The target, a Streptococcus GTP cyclohydrolase: MAFQKTKGRYASFGIATSLPPELIDTFWEIIDHYLKGVFPLNSILTFKIIKNNNYLSYEYFDRKAGTRIVFDYKARFDPFYPETVYIVDNSGIETILLPHELN

The starting binder, a nanobody: EVQLVESGGGVVQPGGSLRLSCAASGSVSSYAGYAWYRQAPGKQRELVALIFYTGSRGSADSVKGRFTISRVNAKDTVYLQMNSLRPEDTALYYCYMTRRVARELDQYWGQGTLVTVSS

The predicted pose of the binder on its target:
């Protein structure tokens, strides 16, 4: 199962320059507290940042399990934030990426 | 060192409501996050609703608008208000608590409370 033995966590240049640190950290909080150890996690996790009126929500989606969870978060939505974010585990190196940075 | 006790499960007709309670005891922290998970017979466990220690909330798409998680920090108690119940909501509902202590992630589970929705 992926995300079991974390060796390091990183954000790509694209992520680090397009999202404030608080929003980046929230992806890790979701994984650690609510996904890891509870669900079998794939090596590539799919998230979206979606508009919720003037605020935003995180959406986690696992197509194989049919799991879709929406996390309402009190931070203002910015249409320049990336819509889709991938989080990849490569042998304990866990990285948050934009879609075009995958490969 | 932390115990979670659920209550409030029962049998209800479709369209009805239930309120689940989860009392946390032991060395509980204000930095704890909580969730409700459920598991129907022969099905995989699924997340129903969660609340971060910051108060931000999440829910599964299947229950959004119908179920609401809330927390009363002074009593270390978490609730799940379930409205417009459907037969597919029938499951064993587990309270869950999580927190980070130093560099370690603690996870605690309740024993579960059964909710049955049938006519």
């Amino acid at each position: 199962m992926a995300f079991q033995k974390t060796k390091g966590r990183y954000a790509s240049f694209g992520i680090a320059t397009s999202l404030p640190p608080e929003l980046i950290d929230t992806f890790w909080e979701i994984i650690d507290h609510y996904l890891k150890g509870v669900f079998p996690l794939n090596s590539i996790l799919t998230f979206k940042i979606i508009k919720n009126n003037n605020y935003l929500s995180y959406e986690y989606f696992d197509r194989k399990a049919g799991t879709r969870i929406v996390f309402d978060y009190k931070a203002r939505f910015d249409p320049f934030y990336p819509e889709t974010v991938y989080i990849v585990d490569n042998s304990g190196i866990e990285t948050i990426l934009l879609p075009h940075e995958l490969n | 060192e932390v115990q979670l006790v659920e209550s409030g499960g029962g049998v209800v007709q479709p369209g009805g409501s239930l309120r689940l309670s989860c009392a946390a005891s032991g060395s509980v922290s204000s930095y704890a996050g909580y969730a409700w998970y459920r598991q129907a017979p022969g099905k995989q466990r699924e997340l129903v609703a969660l609340i971060f220690y910051t108060g931000s909330r999440g829910s599964a798409d299947s229950v959004k608008g119908r179920f609401t998680i809330s927390r009363v920090n002074a009593k270390d108690t978490v609730y799940l208000q379930m409205n417009s119940l459907r037969p597919e909501d029938t499951a064993l509902y587990y309270c869950y608590m999580t927190r980070r202590v130093a560099r370690e992630l603690d996870q605690y589970w309740g024993q579960g409370t059964l909710v049955t929705v049938s006519s």

Numbering runs sequentially along each chain rather than by antibody convention. The site combines a target helix bearing Glu29, Asp32, His33 and Tyr34, the loop from Lys36 to Pro40, and a strand running through Arg68 to Asp72. The binder surrounds target Tyr34 with side chains, lays CDR3 against the helix and loop, and pairs its backbone with the strand through residues 57, 59 and 61. All structures, and all verdicts on binding, are computed rather than measured.

We begin with tryptophan in place of binder Leu50, a CDR2 residue resting against target Tyr34 and Phe71. In its presence, predicted binding appears greatly diminished. No reliable binding mode emerges, perhaps because the indole is too bulky for this space.

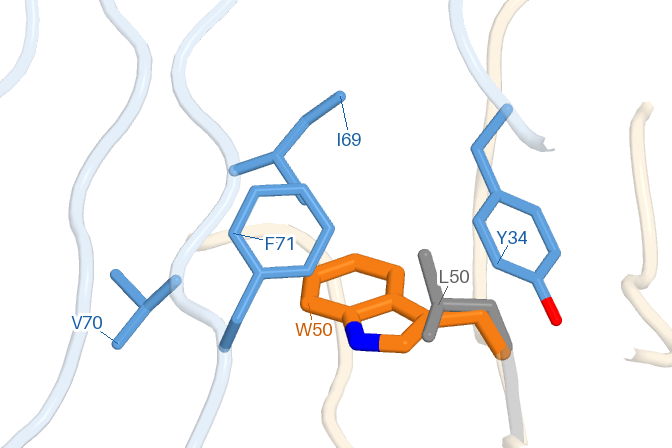
Tryptophan (orange) in place of Leu50 (gray), overlaid on the earlier pose, with target Tyr34 and Phe71 (blue). The close-ups each come from a single predicted structure, whose polar contacts are dashed; some don't hold up in repeat predictions, and the text doesn't count them.

The next mutant puts methionine in place of Leu50, histidine in place of Leu105 and tyrosine in place of Gln107. In CDR3, Leu105 touches target Asp32 and His33, while Gln107 hydrogen-bonds to the target's Lys36 backbone. The computed effect is strongly negative. The complex cannot be modelled convincingly, and no single change can be blamed.

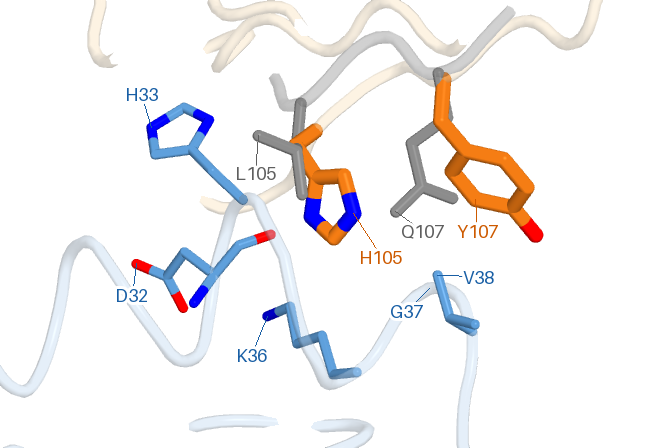
Binder His105 and Tyr107 near target Asp32, His33 and Lys36.

Now we have proline in place of Leu105, lysine in place of Gln107, and glutamine in place of Arg99, which only grazes target His33. With these introduced, binding is expected to improve, and this mutant becomes the baseline. Pro105 keeps leucine's contacts, Lys107 hydrogen-bonds to the target backbone at both Asp32 and Lys36, and binder Glu104 gains a salt bridge to Lys36. The added polar contacts plausibly help, though the changes share the credit.

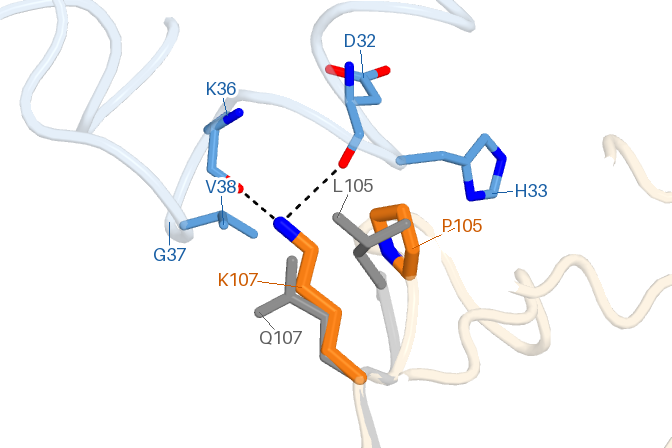
Binder Lys107 and Pro105 near target Asp32, His33 and Lys36.

On that background comes valine in place of Thr98, a CDR3 residue that hydrogen-bonds to target His33 and lies against His33 and Tyr34. Methionine also replaces the binder's own Tyr34 in CDR1, and glycine replaces Ser56 in CDR2, both marginal contacts. Together they sharply weaken predicted binding, leaving no trustworthy pose. Loss of the threonine hydroxyl is one possible cause.

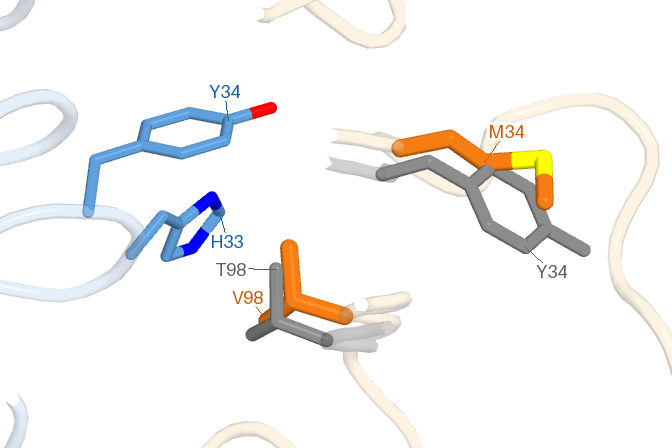
Binder Val98 and Met34 near target His33 and Tyr34.

Another mutant combines valine in place of Thr98 with tyrosine in place of Phe52 and leucine in place of Ser59. In CDR2, Phe52 contacts target Ile30 and Tyr34, and Ser59 pairs with the target's Val70 backbone. This variant is predicted to bind far less avidly than the baseline. Its placement is uncertain; valine is again a suspect, but is not isolated.

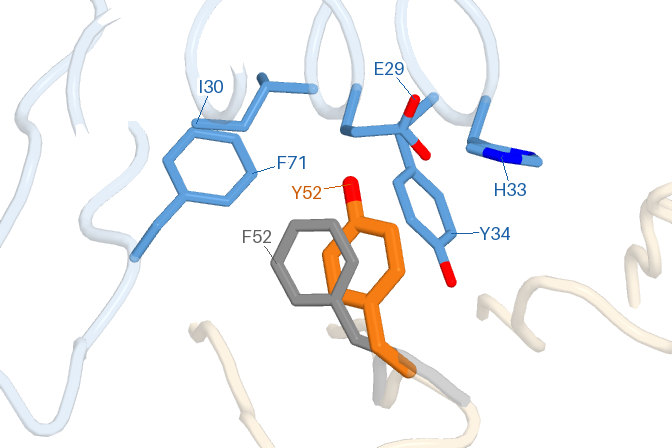
Binder Tyr52, overlaid on the earlier pose, near target Ile30, Tyr34 and Phe71.

Next come phenylalanine in place of binder Tyr34, tyrosine in place of Arg57 and alanine in place of Ser59. The latter two positions pair with target Asp72 and Val70. In the presence of these changes, modelled binding appears diminished. The backbone bonds persist and Phe34 stays peripheral, so the contacts offer no explanation.

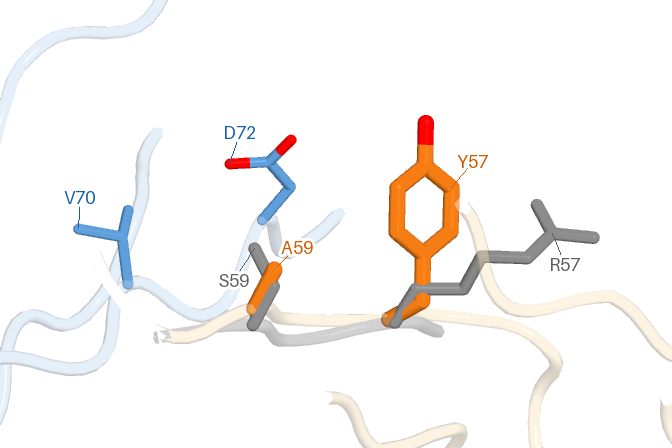
Binder Tyr57 and Ala59 near target Val70 and Asp72.

Histidine in place of Ser56, aspartate in place of Thr98 and glutamine in place of Lys107 alter a fringe position, a partner of target His33 and a donor to the target backbone, respectively. The predicted effect is severely negative, with no dependable pose. Burying a carboxylate against the helix could be costly, although the other changes may contribute.

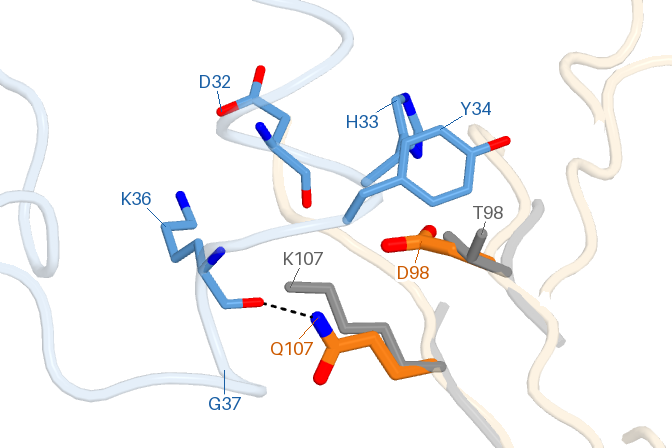
Binder Gln107 and Asp98 near target Asp32, His33, Tyr34 and Lys36.

Consider leucine in place of Phe52 and arginine in place of Pro105, both against the target helix, plus lysine in place of Tyr53, which has no persistent partner. With these introduced, binding is expected to weaken greatly. Arg105 forms a salt bridge with target Asp32 and Lys53 touches target Glu29, but Leu52 loses target Ile30 and binder Glu104 loses its salt bridge. The losses apparently outweigh the gains.

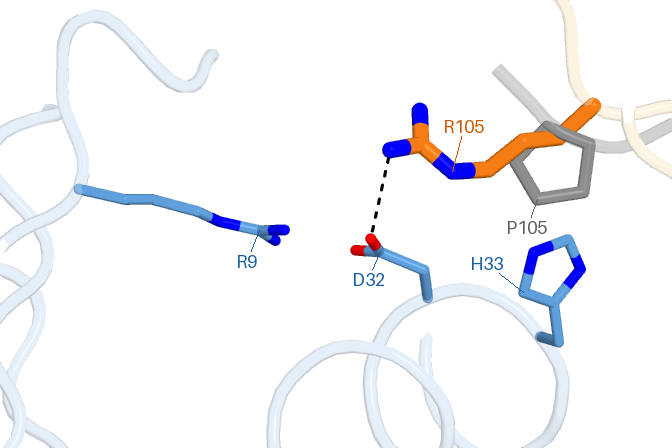
Binder Arg105 near target Arg9, Asp32 and His33.

Histidine in place of Ile51, whose backbone hydrogen-bonds to target Tyr34, comes with serine in place of Pro105 and leucine in place of Lys107, both beside target Asp32. The combination markedly weakens computed binding and gives no credible complex. Leucine cannot supply lysine's side-chain hydrogen bonds, which may be part of the reason.

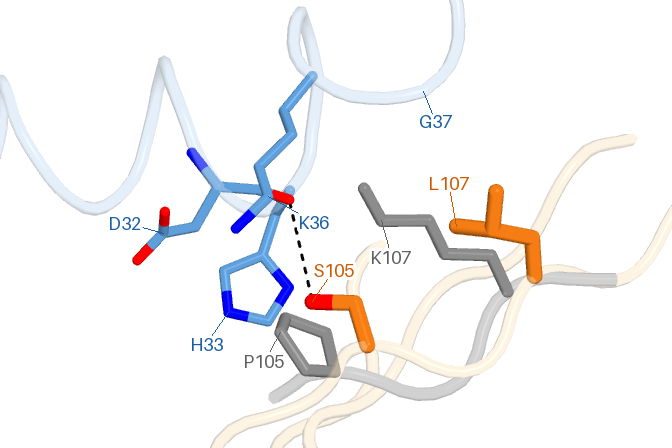
Binder Leu107 and Ser105 near target Asp32, His33 and Lys36.

Arginine in place of Phe52, on its own, exchanges the ring lying on target Ile30 and Tyr34 for a charged chain. This variant is predicted to bind less avidly than the baseline. Arginine bridges to target Glu29 and touches target Tyr73, which seemingly does not repay the lost hydrophobic packing.

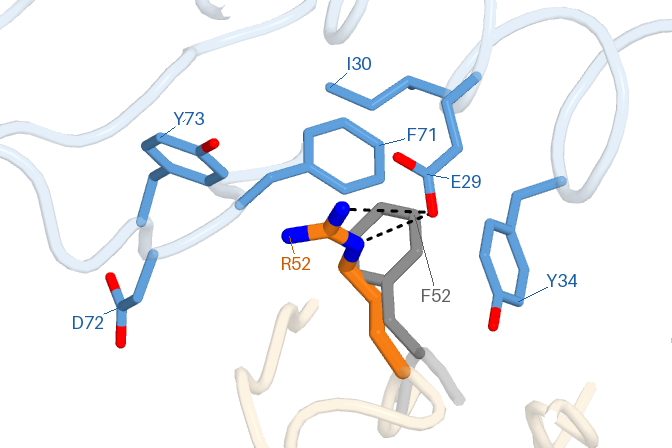
Binder Arg52 near target Glu29, Ile30, Tyr34 and Tyr73.

Glutamine in place of Leu50 presents an amide to target Tyr34 and Phe71. In its presence, modelled binding appears reduced. It still touches both rings, but binder residues 57 and 59 lose their backbone bonds to the target strand, suggesting that this position helps align CDR2.

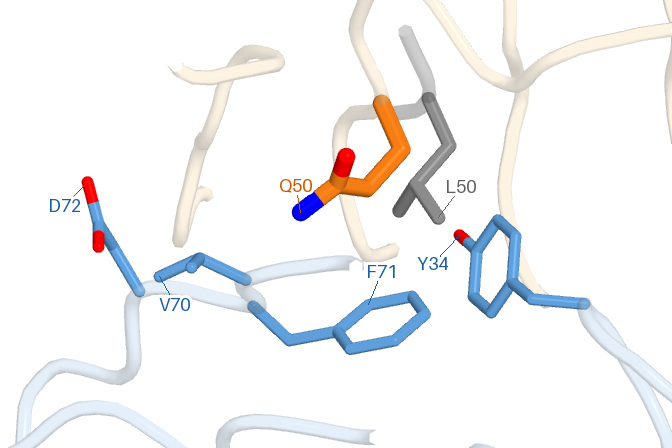
Binder Gln50 near target Tyr34, Val70, Phe71 and Asp72.

Valine in place of Ser56 enlarges a residue that just brushes target Asp72 and Tyr73. The computed effect is about neutral, and the baseline keeps serine. Valine settles against target Phe71 and Tyr73, while binder Arg100 loses salt bridges to target Glu29 and Asp32, so gains and losses may cancel.

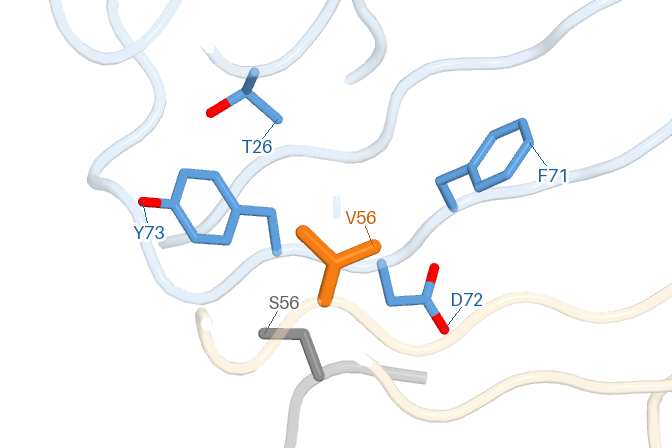
Binder Val56 near target Phe71, Asp72 and Tyr73.

Histidine in place of Thr98 sets a ring where threonine meets target His33 and Tyr34. If it is introduced, binding is expected to weaken drastically. No well-defined pose remains. Together with the valine and aspartate mutants, this suggests a need for a small, neutral hydrogen-bonding residue.

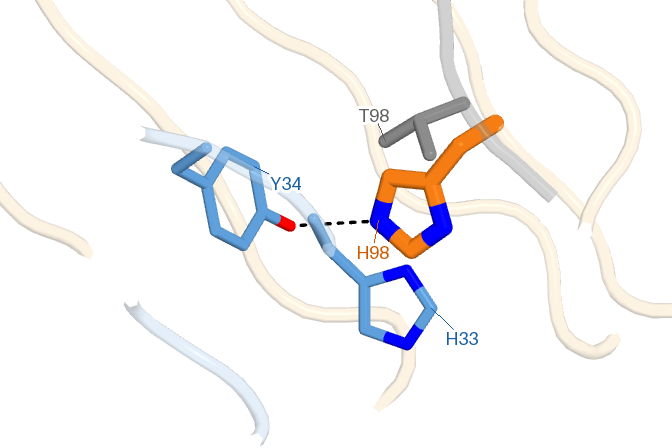
Binder His98 near target His33 and Tyr34.

Threonine in place of Ser56 adds a methyl group beside target Asp72 and Tyr73. It weakens predicted binding. Threonine rests on Tyr73, and the contacts do not show why it fares worse than serine.

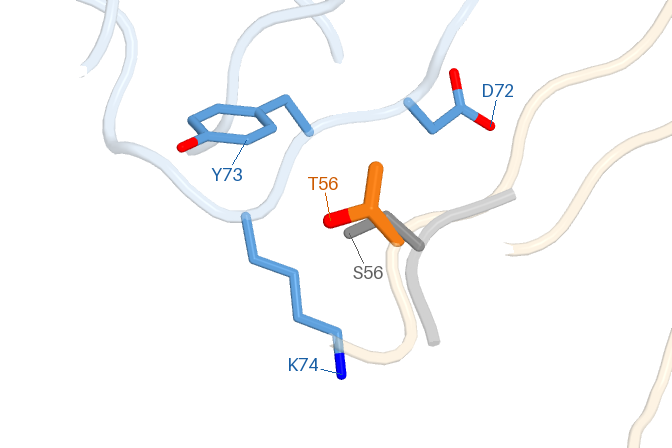
Binder Thr56 near target Asp72, Tyr73 and Lys74.

Serine in place of Pro105, which lies against target Asp32 and His33, now appears alone. This variant is expected to bind less avidly than the baseline. Serine hydrogen-bonds to His33, but proline's packing and binder Glu104's salt bridge disappear. Proline's rigidity may hold CDR3 in a useful shape.

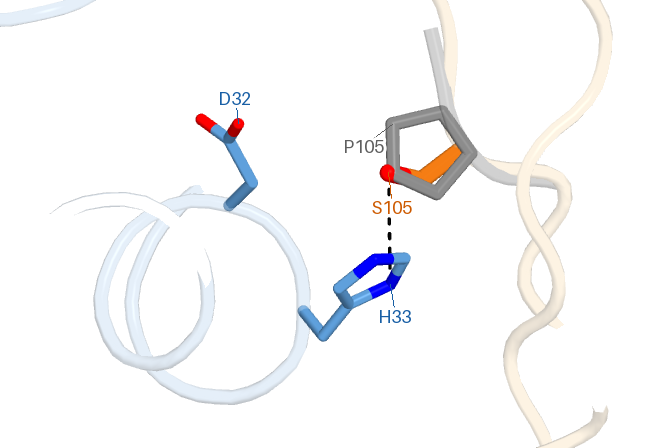
Binder Ser105 near target Asp32 and His33.

That serine change is then combined with methionine in place of binder Tyr34 and arginine in place of Glu104, the partner of target Lys36. In their presence, computed binding appears much diminished. Arg104 finds no lasting partner, and Ser105 scarcely reaches target His33. Reversing the charge beside a lysine plausibly adds to the cost of losing proline.

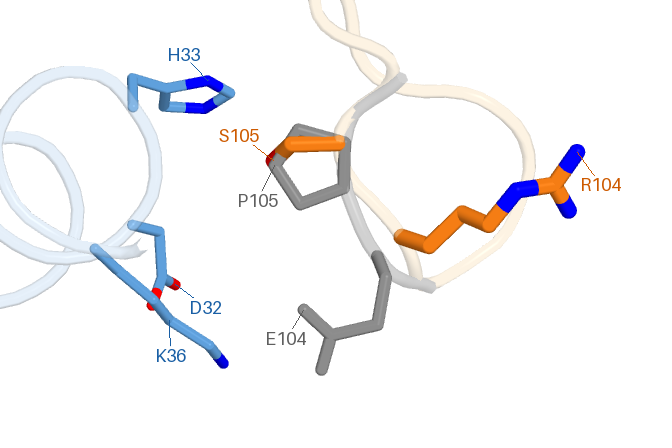
Binder Ser105 and Arg104 near target Asp32, His33 and Lys36.

Tyrosine in place of Leu50 brings another ring to target Tyr34 and Phe71. The predicted effect is strongly negative. Tyrosine keeps those contacts and hydrogen-bonds to the target backbone at Val70 and Asp72, while binder residues 57 and 59 lose their bonds there. It seems to compete with the strand pairing.

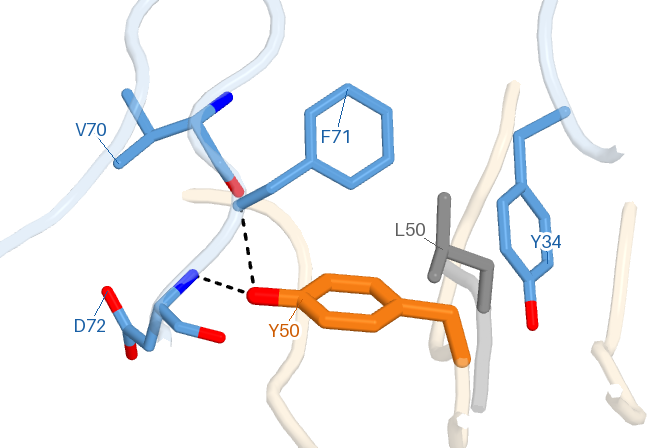
Binder Tyr50 near target Tyr34, Val70, Phe71 and Asp72.

Aspartate in place of Leu50 offers the same two target rings a short, acidic side chain. If it is introduced, binding is expected to fall steeply. The binder finds no convincing position, probably because a charge is expensive to bury in this nonpolar patch.

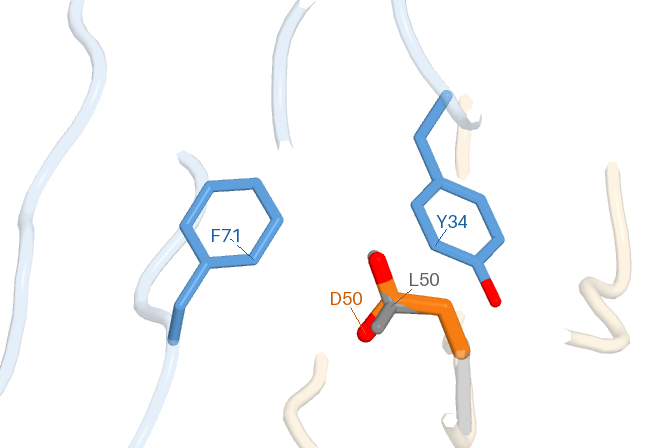
Binder Asp50, overlaid on the earlier pose, near target Tyr34 and Phe71.

Arginine in place of Ser59 lengthens a residue whose backbone pairs with target Val70. It greatly strengthens predicted binding and joins the baseline. The backbone bond remains and arginine adds a salt bridge to target Asp72, while binder Leu47 and Tyr96 gain packing against target Tyr34 and His33, respectively. The charge pair probably reinforces the paired strands.

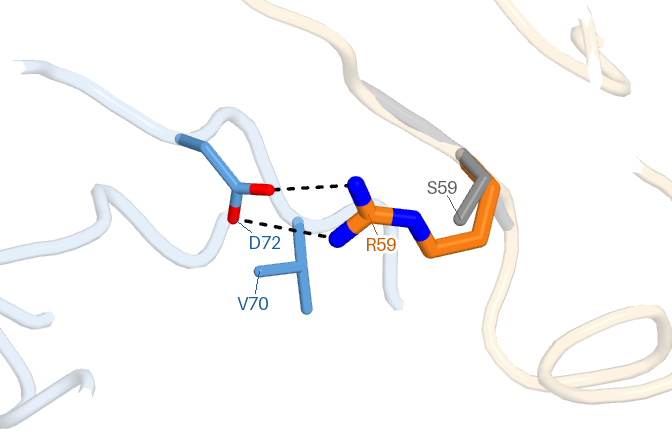
Binder Arg59 near target Val70 and Asp72.

The best design overall carries Arg59, Gln99, Pro105 and Lys107, has a confidently modelled interface, and is predicted to bind far better than the starting nanobody.

Its sequence: EVQLVESGGGVVQPGGSLRLSCAASGSVSSYAGYAWYRQAPGKQRELVALIFYTGSRGRADSVKGRFTISRVNAKDTVYLQMNSLRPEDTALYYCYMTQRVAREPDKYWGQGTLVTVSS

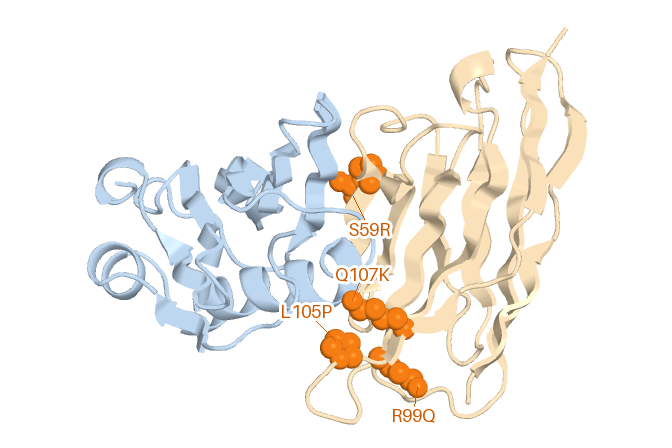
The final complex, with the target pale blue, the binder pale orange and the changed side chains as orange spheres.

The predictions favor a binder that encloses target Tyr34 while keeping its backbone paired with target Arg68, Val70 and Asp72. At the center, they favor a medium-sized aliphatic residue at binder position 50, a nonpolar ring at 52 and threonine at 98, facing target His33. Binder Tyr37, Leu47, Tyr96 and Trp109 complete the packing, though none is varied here.

Around that core, the models favor complementary polar groups: binder Arg59 for target Asp72, Arg100 for target Glu29 and Asp32, and Lys107 for the target backbone at Asp32 and Lys36. Proline is preferred at binder position 105, and perhaps an acid at 104, although the evidence for 104 and 107 comes only from combined changes. The predictions disfavor bulky or polar residues at 50, arginine at 52, histidine at 98, and new contacts gained at the expense of the strand pairing.